Designing a minibinder for the bacteriophage HK97-gp10 tail component from Streptacidiphilus

Target sequence: MAFAYTFDLTRTEIEELLASASNFSGLFGGLKKKILASASARIAERNEGKVTVELSETGIRLTDDRGVRDMVWAKVHYVVERPGLWTTQDVEHGAAILPASAVPEEDRAALAEQLRAWVGGKYTVRDGGVGR

Starting binder sequence: SSDDEDELLRLMKMMKEELKRYAERRRSEDDEELEELFAEAERAIASYERAKREGDEAEAEKIADRLLFILAIIFEIADDAEDAAEAQ

All structures and binding effects described here are computed predictions, not measurements.

Q: Would E40D leave the binder holding the target any differently from the parent sequence, the best design so far?

A: Yes, much more weakly, the prediction says. In the binder's second helix, E40 only grazes target V91, and the shorter aspartate makes no steady contact. Binder F69 also loses target H93, while binder L68 gains target A39. These small shifts hardly explain so large a drop. Like any change that brings no improvement, this one is discarded.

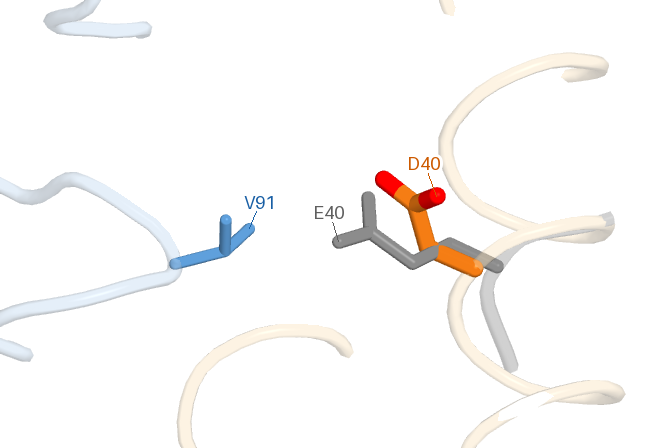
E40D near target V91, with the old side chain in gray, the new one in orange and the target in blue. Each close-up shows one of several predicted models, with close polar atoms joined by dashes; the discussion ignores those that don't recur across predictions.

Q: Say we put L68M into the binder. Gain, loss, or no real change in binding?

A: A large predicted loss. L68, in the third helix, rests against target S38 and R42. Methionine keeps both and adds A39, but binder M12, E33 and F69 give up contacts with target I35, H77 and R42, respectively. The longer, more flexible side chain may fit this spot less well.

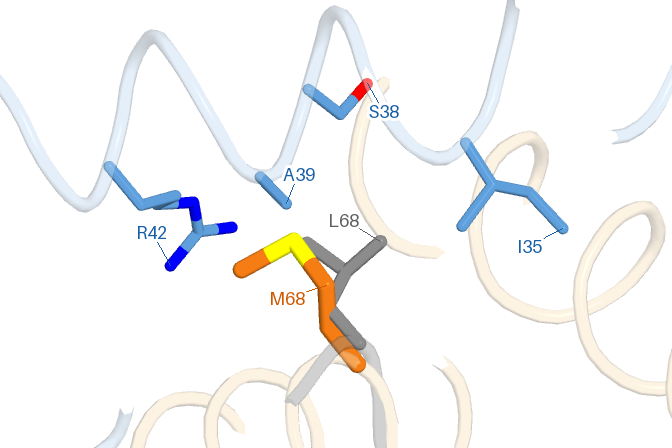
L68M with target I35, S38, A39 and R42.

Q: How does E29V alter the way the binder recognises the target?

A: Recognition is predicted to worsen. Neither side chain at this first-helix position has a steady target contact. Elsewhere, binder L68 gains target A39 and binder M12 loses target I35. Valine suits helices poorly, so the cost may lie in the binder's own fold.

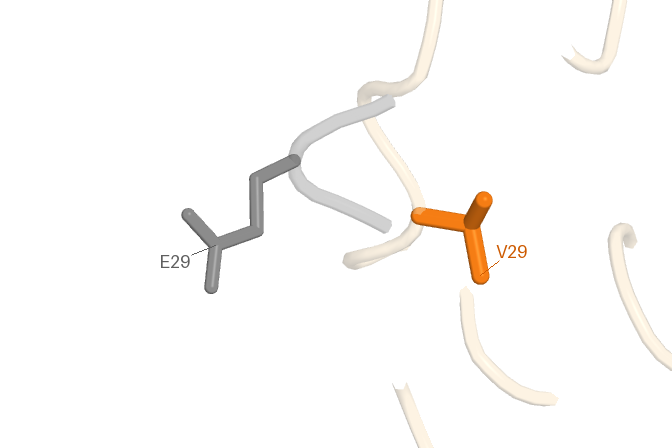
E29V, with the old binder laid onto the new pose and no target residue close enough to draw.

Q: Would the D80I variant bind any differently from the parent sequence?

A: Yes, it is predicted to bind more strongly. D80, in the third helix, forms a salt bridge with target R126, whereas isoleucine lies against target T124. The gain comes even though binder F69 loses target V91 and binder E76 loses a backbone hydrogen bond to R126. Binder E76 and D83 already offer R126 negative charge, so a nonpolar contact may be worth more than another acid. D80I joins the parent sequence.

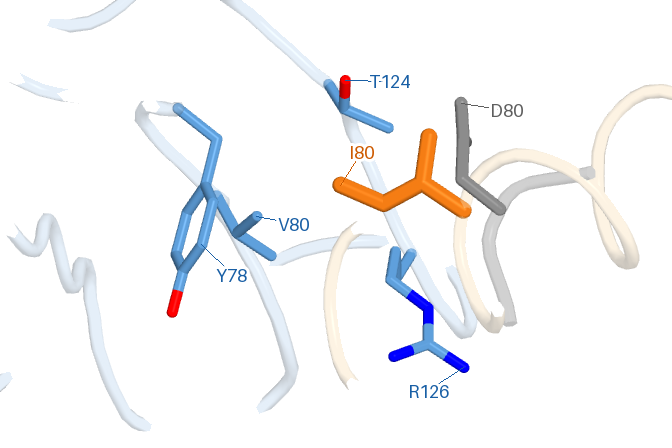
D80I with target Y78, V80, T124 and R126.

Q: Suppose the binder takes E33D. Gain, loss, or no real change?

A: No real change is predicted. E33, in the second helix, both leans on target H77 and hydrogen-bonds to it. Aspartate keeps only the hydrogen bond, suggesting that the extra packing matters little.

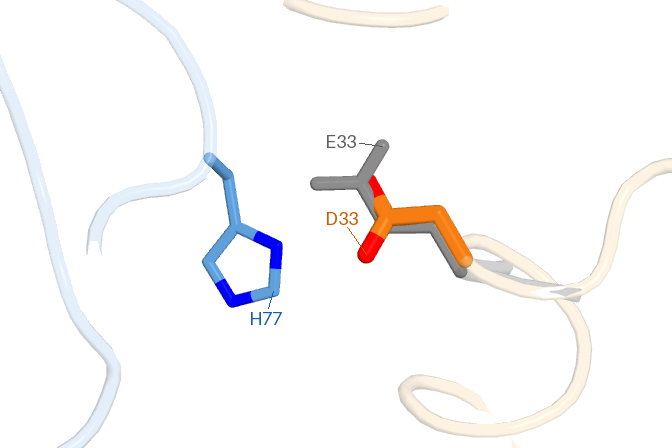
E33D with target H77.

Q: With I80 in place, how does L68M affect recognition?

A: It worsens in the model. Leucine now touches target S38, A39 and R42, and so does methionine. The contacts do not explain the loss, though leucine's compact, branched shape may be the better fit.

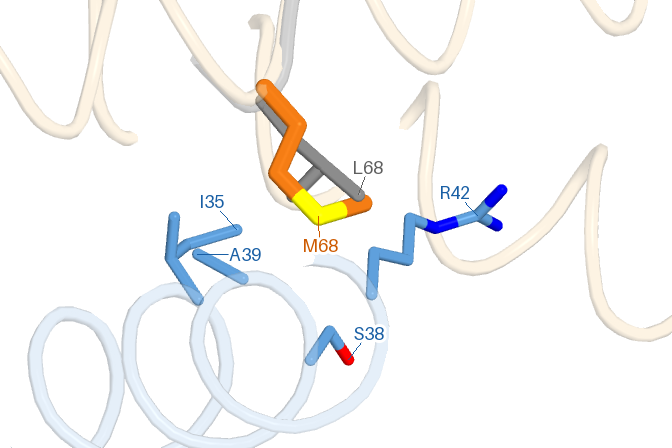
L68M with target I35, S38, A39 and R42.

Q: Would E61K make the binder hold the target any differently?

A: No, predicted binding is essentially the same. Neither residue at this third-helix position engages the target steadily, which is probably why reversing the charge is tolerated.

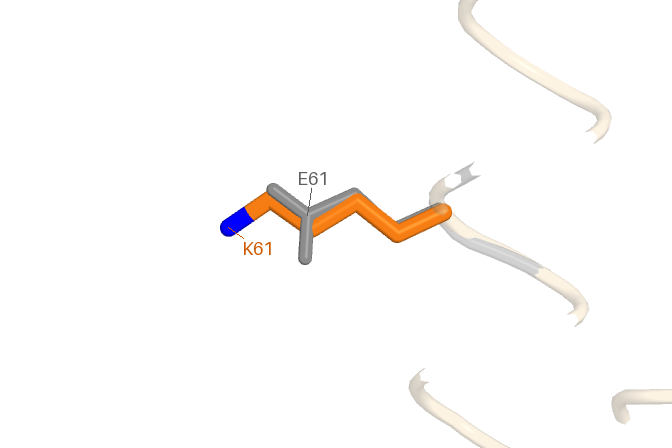
E61K, with no target residue close enough to draw.

Q: Say we engineer D79N into the binder. Gain, loss, or no real change?

A: A large computed loss. D79, in the third helix, forms a salt bridge with target K32. Asparagine is similar in size but neutral, and it merely brushes target N23 and R126. Binder L71 and F75 also lose target I35, and binder E76 loses target V80. The charge pair seems to help seat this stretch of helix.

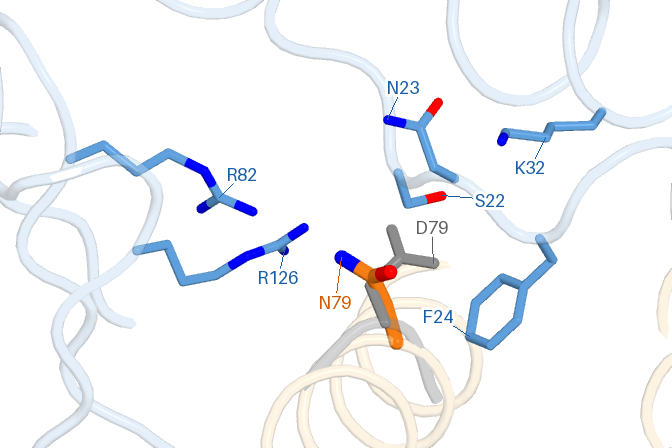
D79N with target residues including N23, K32 and R126.

Q: What does E18R do to recognition of the target?

A: Recognition is predicted to stay about the same. E18, in the first helix, lies against target F28, while arginine lies against target L31. Both side chains have a nonpolar stem, so one modest contact may simply replace another.

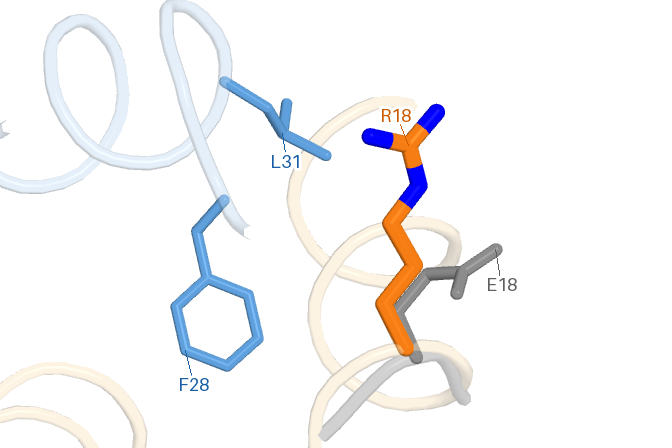
E18R with target F28 and L31.

Q: Would Y22Q set the binder apart from the parent sequence in binding?

A: No, essentially not, by prediction. First-helix Y22 touches target L27 and F28 in the starting design, but it has no steady contact in this parent's model, and neither does glutamine. Elsewhere, binder D30 gains a hydrogen bond and packing with target Y78, and binder F69 regains target V91. Binder M15 loses target L31 and I35, and binder E76 loses Y78. These shifts may offset each other.

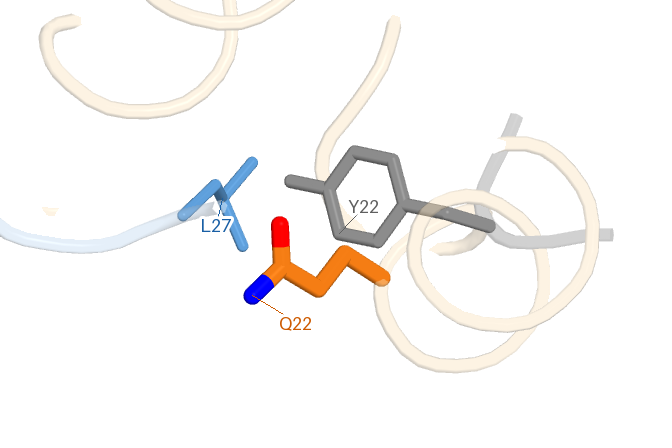
Y22Q near target L27, with the old binder laid onto the new pose.

Q: Suppose we make E40T. Gain, loss, or no real change?

A: A predicted loss. Threonine lacks the faint contact that glutamate makes with target V91. Both aspartate and threonine are shorter than glutamate and less favorable in a helix, so reach or helix stability could matter here, though the contacts cannot settle it.

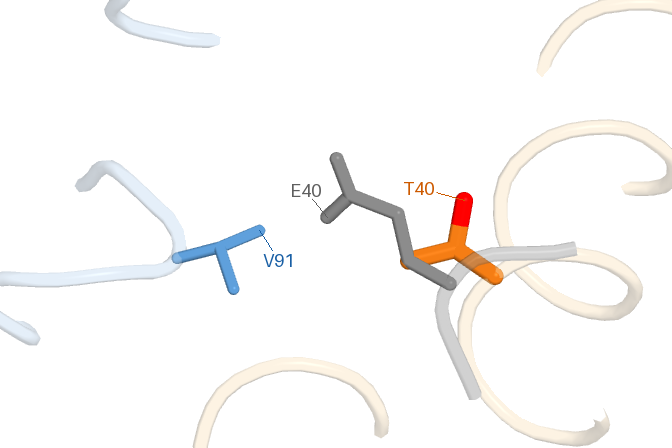
E40T near target V91.

Q: How does I73M alter recognition?

A: The model has it worsening. I73, in the third helix, nestles among target H77, Q89, D90 and V91. Methionine keeps these and reaches target Y78, while binder F69 loses target H93. Touching more of the target need not mean fitting it better, and the stiffer isoleucine may fill this site more snugly.

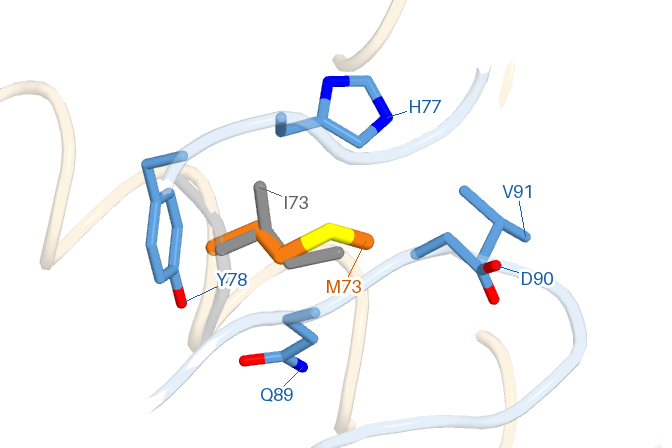
I73M with target H77, Y78, Q89, D90 and V91.

Q: Would F75L change how tightly the binder holds the target?

A: Yes, the predicted hold is stronger. F75, in the third helix, sits against target K32, I35 and L36. Leucine keeps these and adds target F28, although binder F69, L71 and E76 lose target H93, I35 and V80, respectively. A smaller aliphatic side chain may settle into this largely hydrophobic patch more easily than a flat ring. F75L joins D80I in the parent sequence.

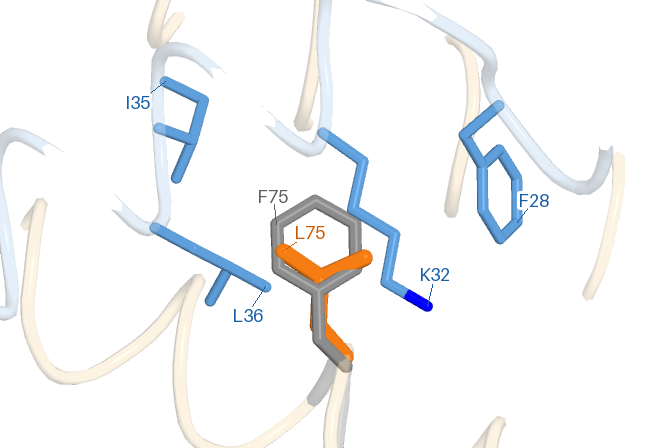
F75L with target F28, K32, I35 and L36.

Q: Say the binder carries A84R. Gain, loss, or no real change?

A: No real change in computed binding. A84, late in the third helix, has no steady target contact. Arginine just skims target G121 and T124, and binder F69 regains target H93. Such glancing contacts apparently add little.

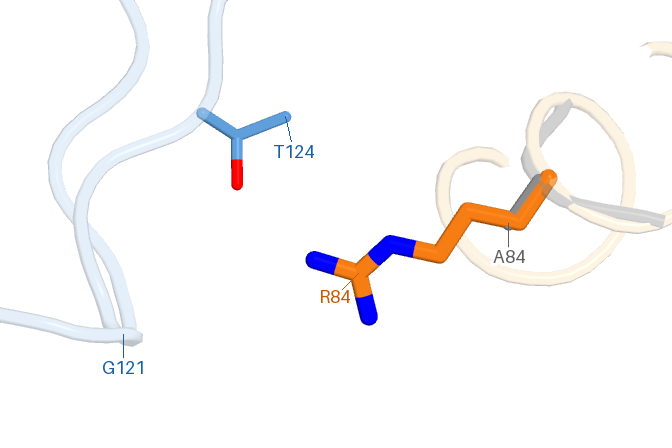
A84R with target G121 and T124.

Q: How does L68D affect the way the binder recognises the target?

A: Predicted recognition worsens sharply. Aspartate stays against target R42 and forms a salt bridge with it, but abandons leucine's contacts with target S38 and A39. Binder F69 picks up target V91 and E92 and a backbone hydrogen bond to Q89, while binder I73 loses target Y78. Binder D65 already pairs with R42, and more charge seems a poor substitute for a well-fitted nonpolar side chain.

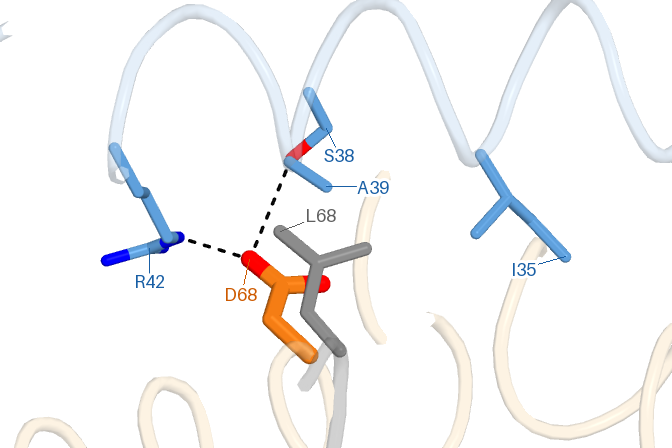
L68D with target I35, S38, A39 and R42.

Q: Now that the parent sequence has L75, would E33D leave binding any different?

A: No, it is expected to be much the same. This time aspartate loses both the packing and the hydrogen bond with target H77, which suggests that neither is essential.

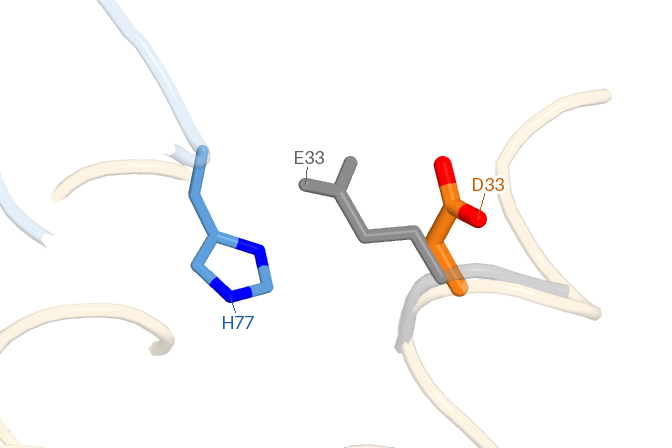
E33D with target H77.

Q: Suppose E29V goes into this parent sequence. Gain, loss, or no real change?

A: A large modelled loss. Again neither residue contacts the target steadily. Binder F69 and L71 actually gain target H93 and I35, and binder D79 gains a salt bridge with target R126. The contacts offer no explanation, and strain on the binder's helix remains only a possibility.

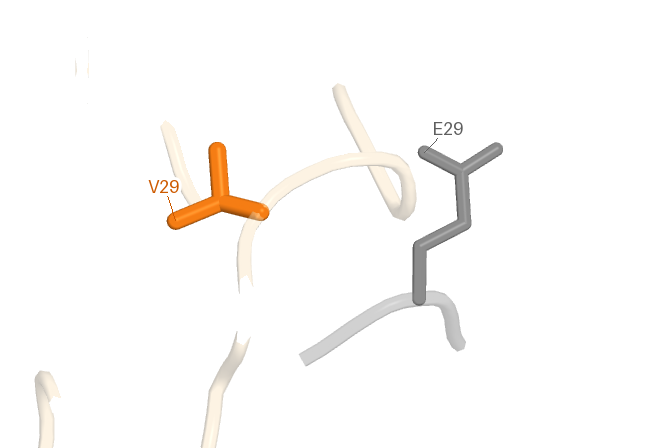
E29V, with the old binder laid onto the new pose and no target residue near enough to show.

Q: What does L68M do to recognition alongside both L75 and I80?

A: Recognition is predicted to worsen greatly. Methionine meets the same target residues as leucine: S38, A39 and R42. It has now fared worse in each background, which points to shape mattering as well as hydrophobicity.

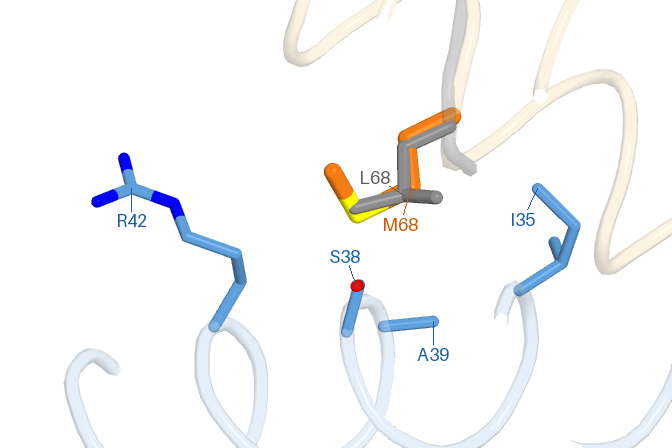
L68M with target I35, S38, A39 and R42.

Q: Would the D79K variant bind any differently from the parent sequence?

A: Yes, far more weakly, according to the prediction. The salt bridge with target K32 disappears, and lysine lies against target F24 and R126, bringing its positive charge close to the arginine's. Binder L75 trades target K32 and I35 for F24, and binder E76 regains target V80. Repulsion may contribute, but neutral asparagine also fared badly, so the missing negative charge is the likelier common cause.

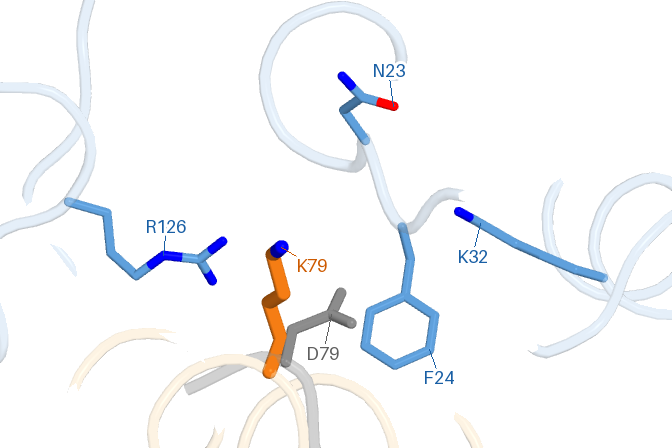
D79K with target N23, F24, K32 and R126.

The best design overall carries D80I and F75L. It is predicted to bind far better than the starting design, and its interface is modelled with confidence.

Final binder sequence: SSDDEDELLRLMKMMKEELKRYAERRRSEDDEELEELFAEAERAIASYERAKREGDEAEAEKIADRLLFILAIILEIADIAEDAAEAQ

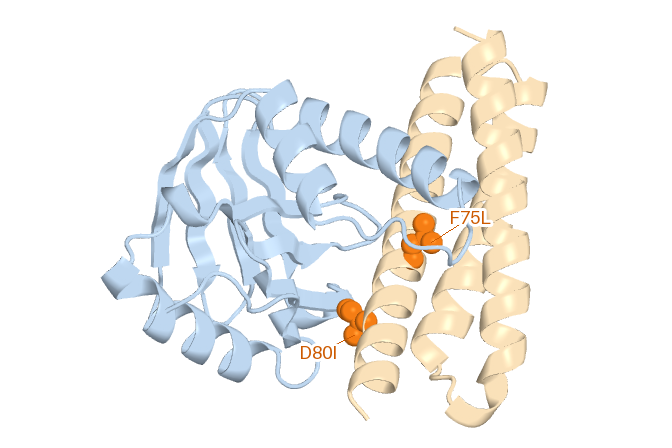
The final complex, with the target in pale blue, the binder in pale orange and the side chains changed from the start as orange spheres.

The predictions favor a binder whose third helix carries most of the interface through well-fitted nonpolar side chains. They prefer leucine to methionine or aspartate at binder position 68, against target S38, A39 and R42, and isoleucine to methionine at 73, against target H77, Y78 and Q89 to V91. At 75, leucine beats phenylalanine on target F28, K32, I35 and L36. At 80, isoleucine beside target T124 beats aspartate.

Among the charged contacts, the predictions favor keeping binder D79 opposite target K32. The final model also pairs binder D65 with target R42 and R46, binder E76 with target R82 and R126, and binder D83 with R126. Binder L11, M12, M15 and L19 cover the hydrophobic target patch of F28, L31 and I35, and binder F69 rests on target R42, R46 and G94. No variant tests these positions, so their importance is inferred from the structure alone.

Binder positions 18, 22, 33, 61 and 84 tolerate the changes tried, with no predicted benefit. The predictions argue against a neutral or positive residue at 79, against trading the packing at 68 for a salt bridge, and against valine at 29 or aspartate or threonine at 40, where glutamate does better despite making little or no contact with the target.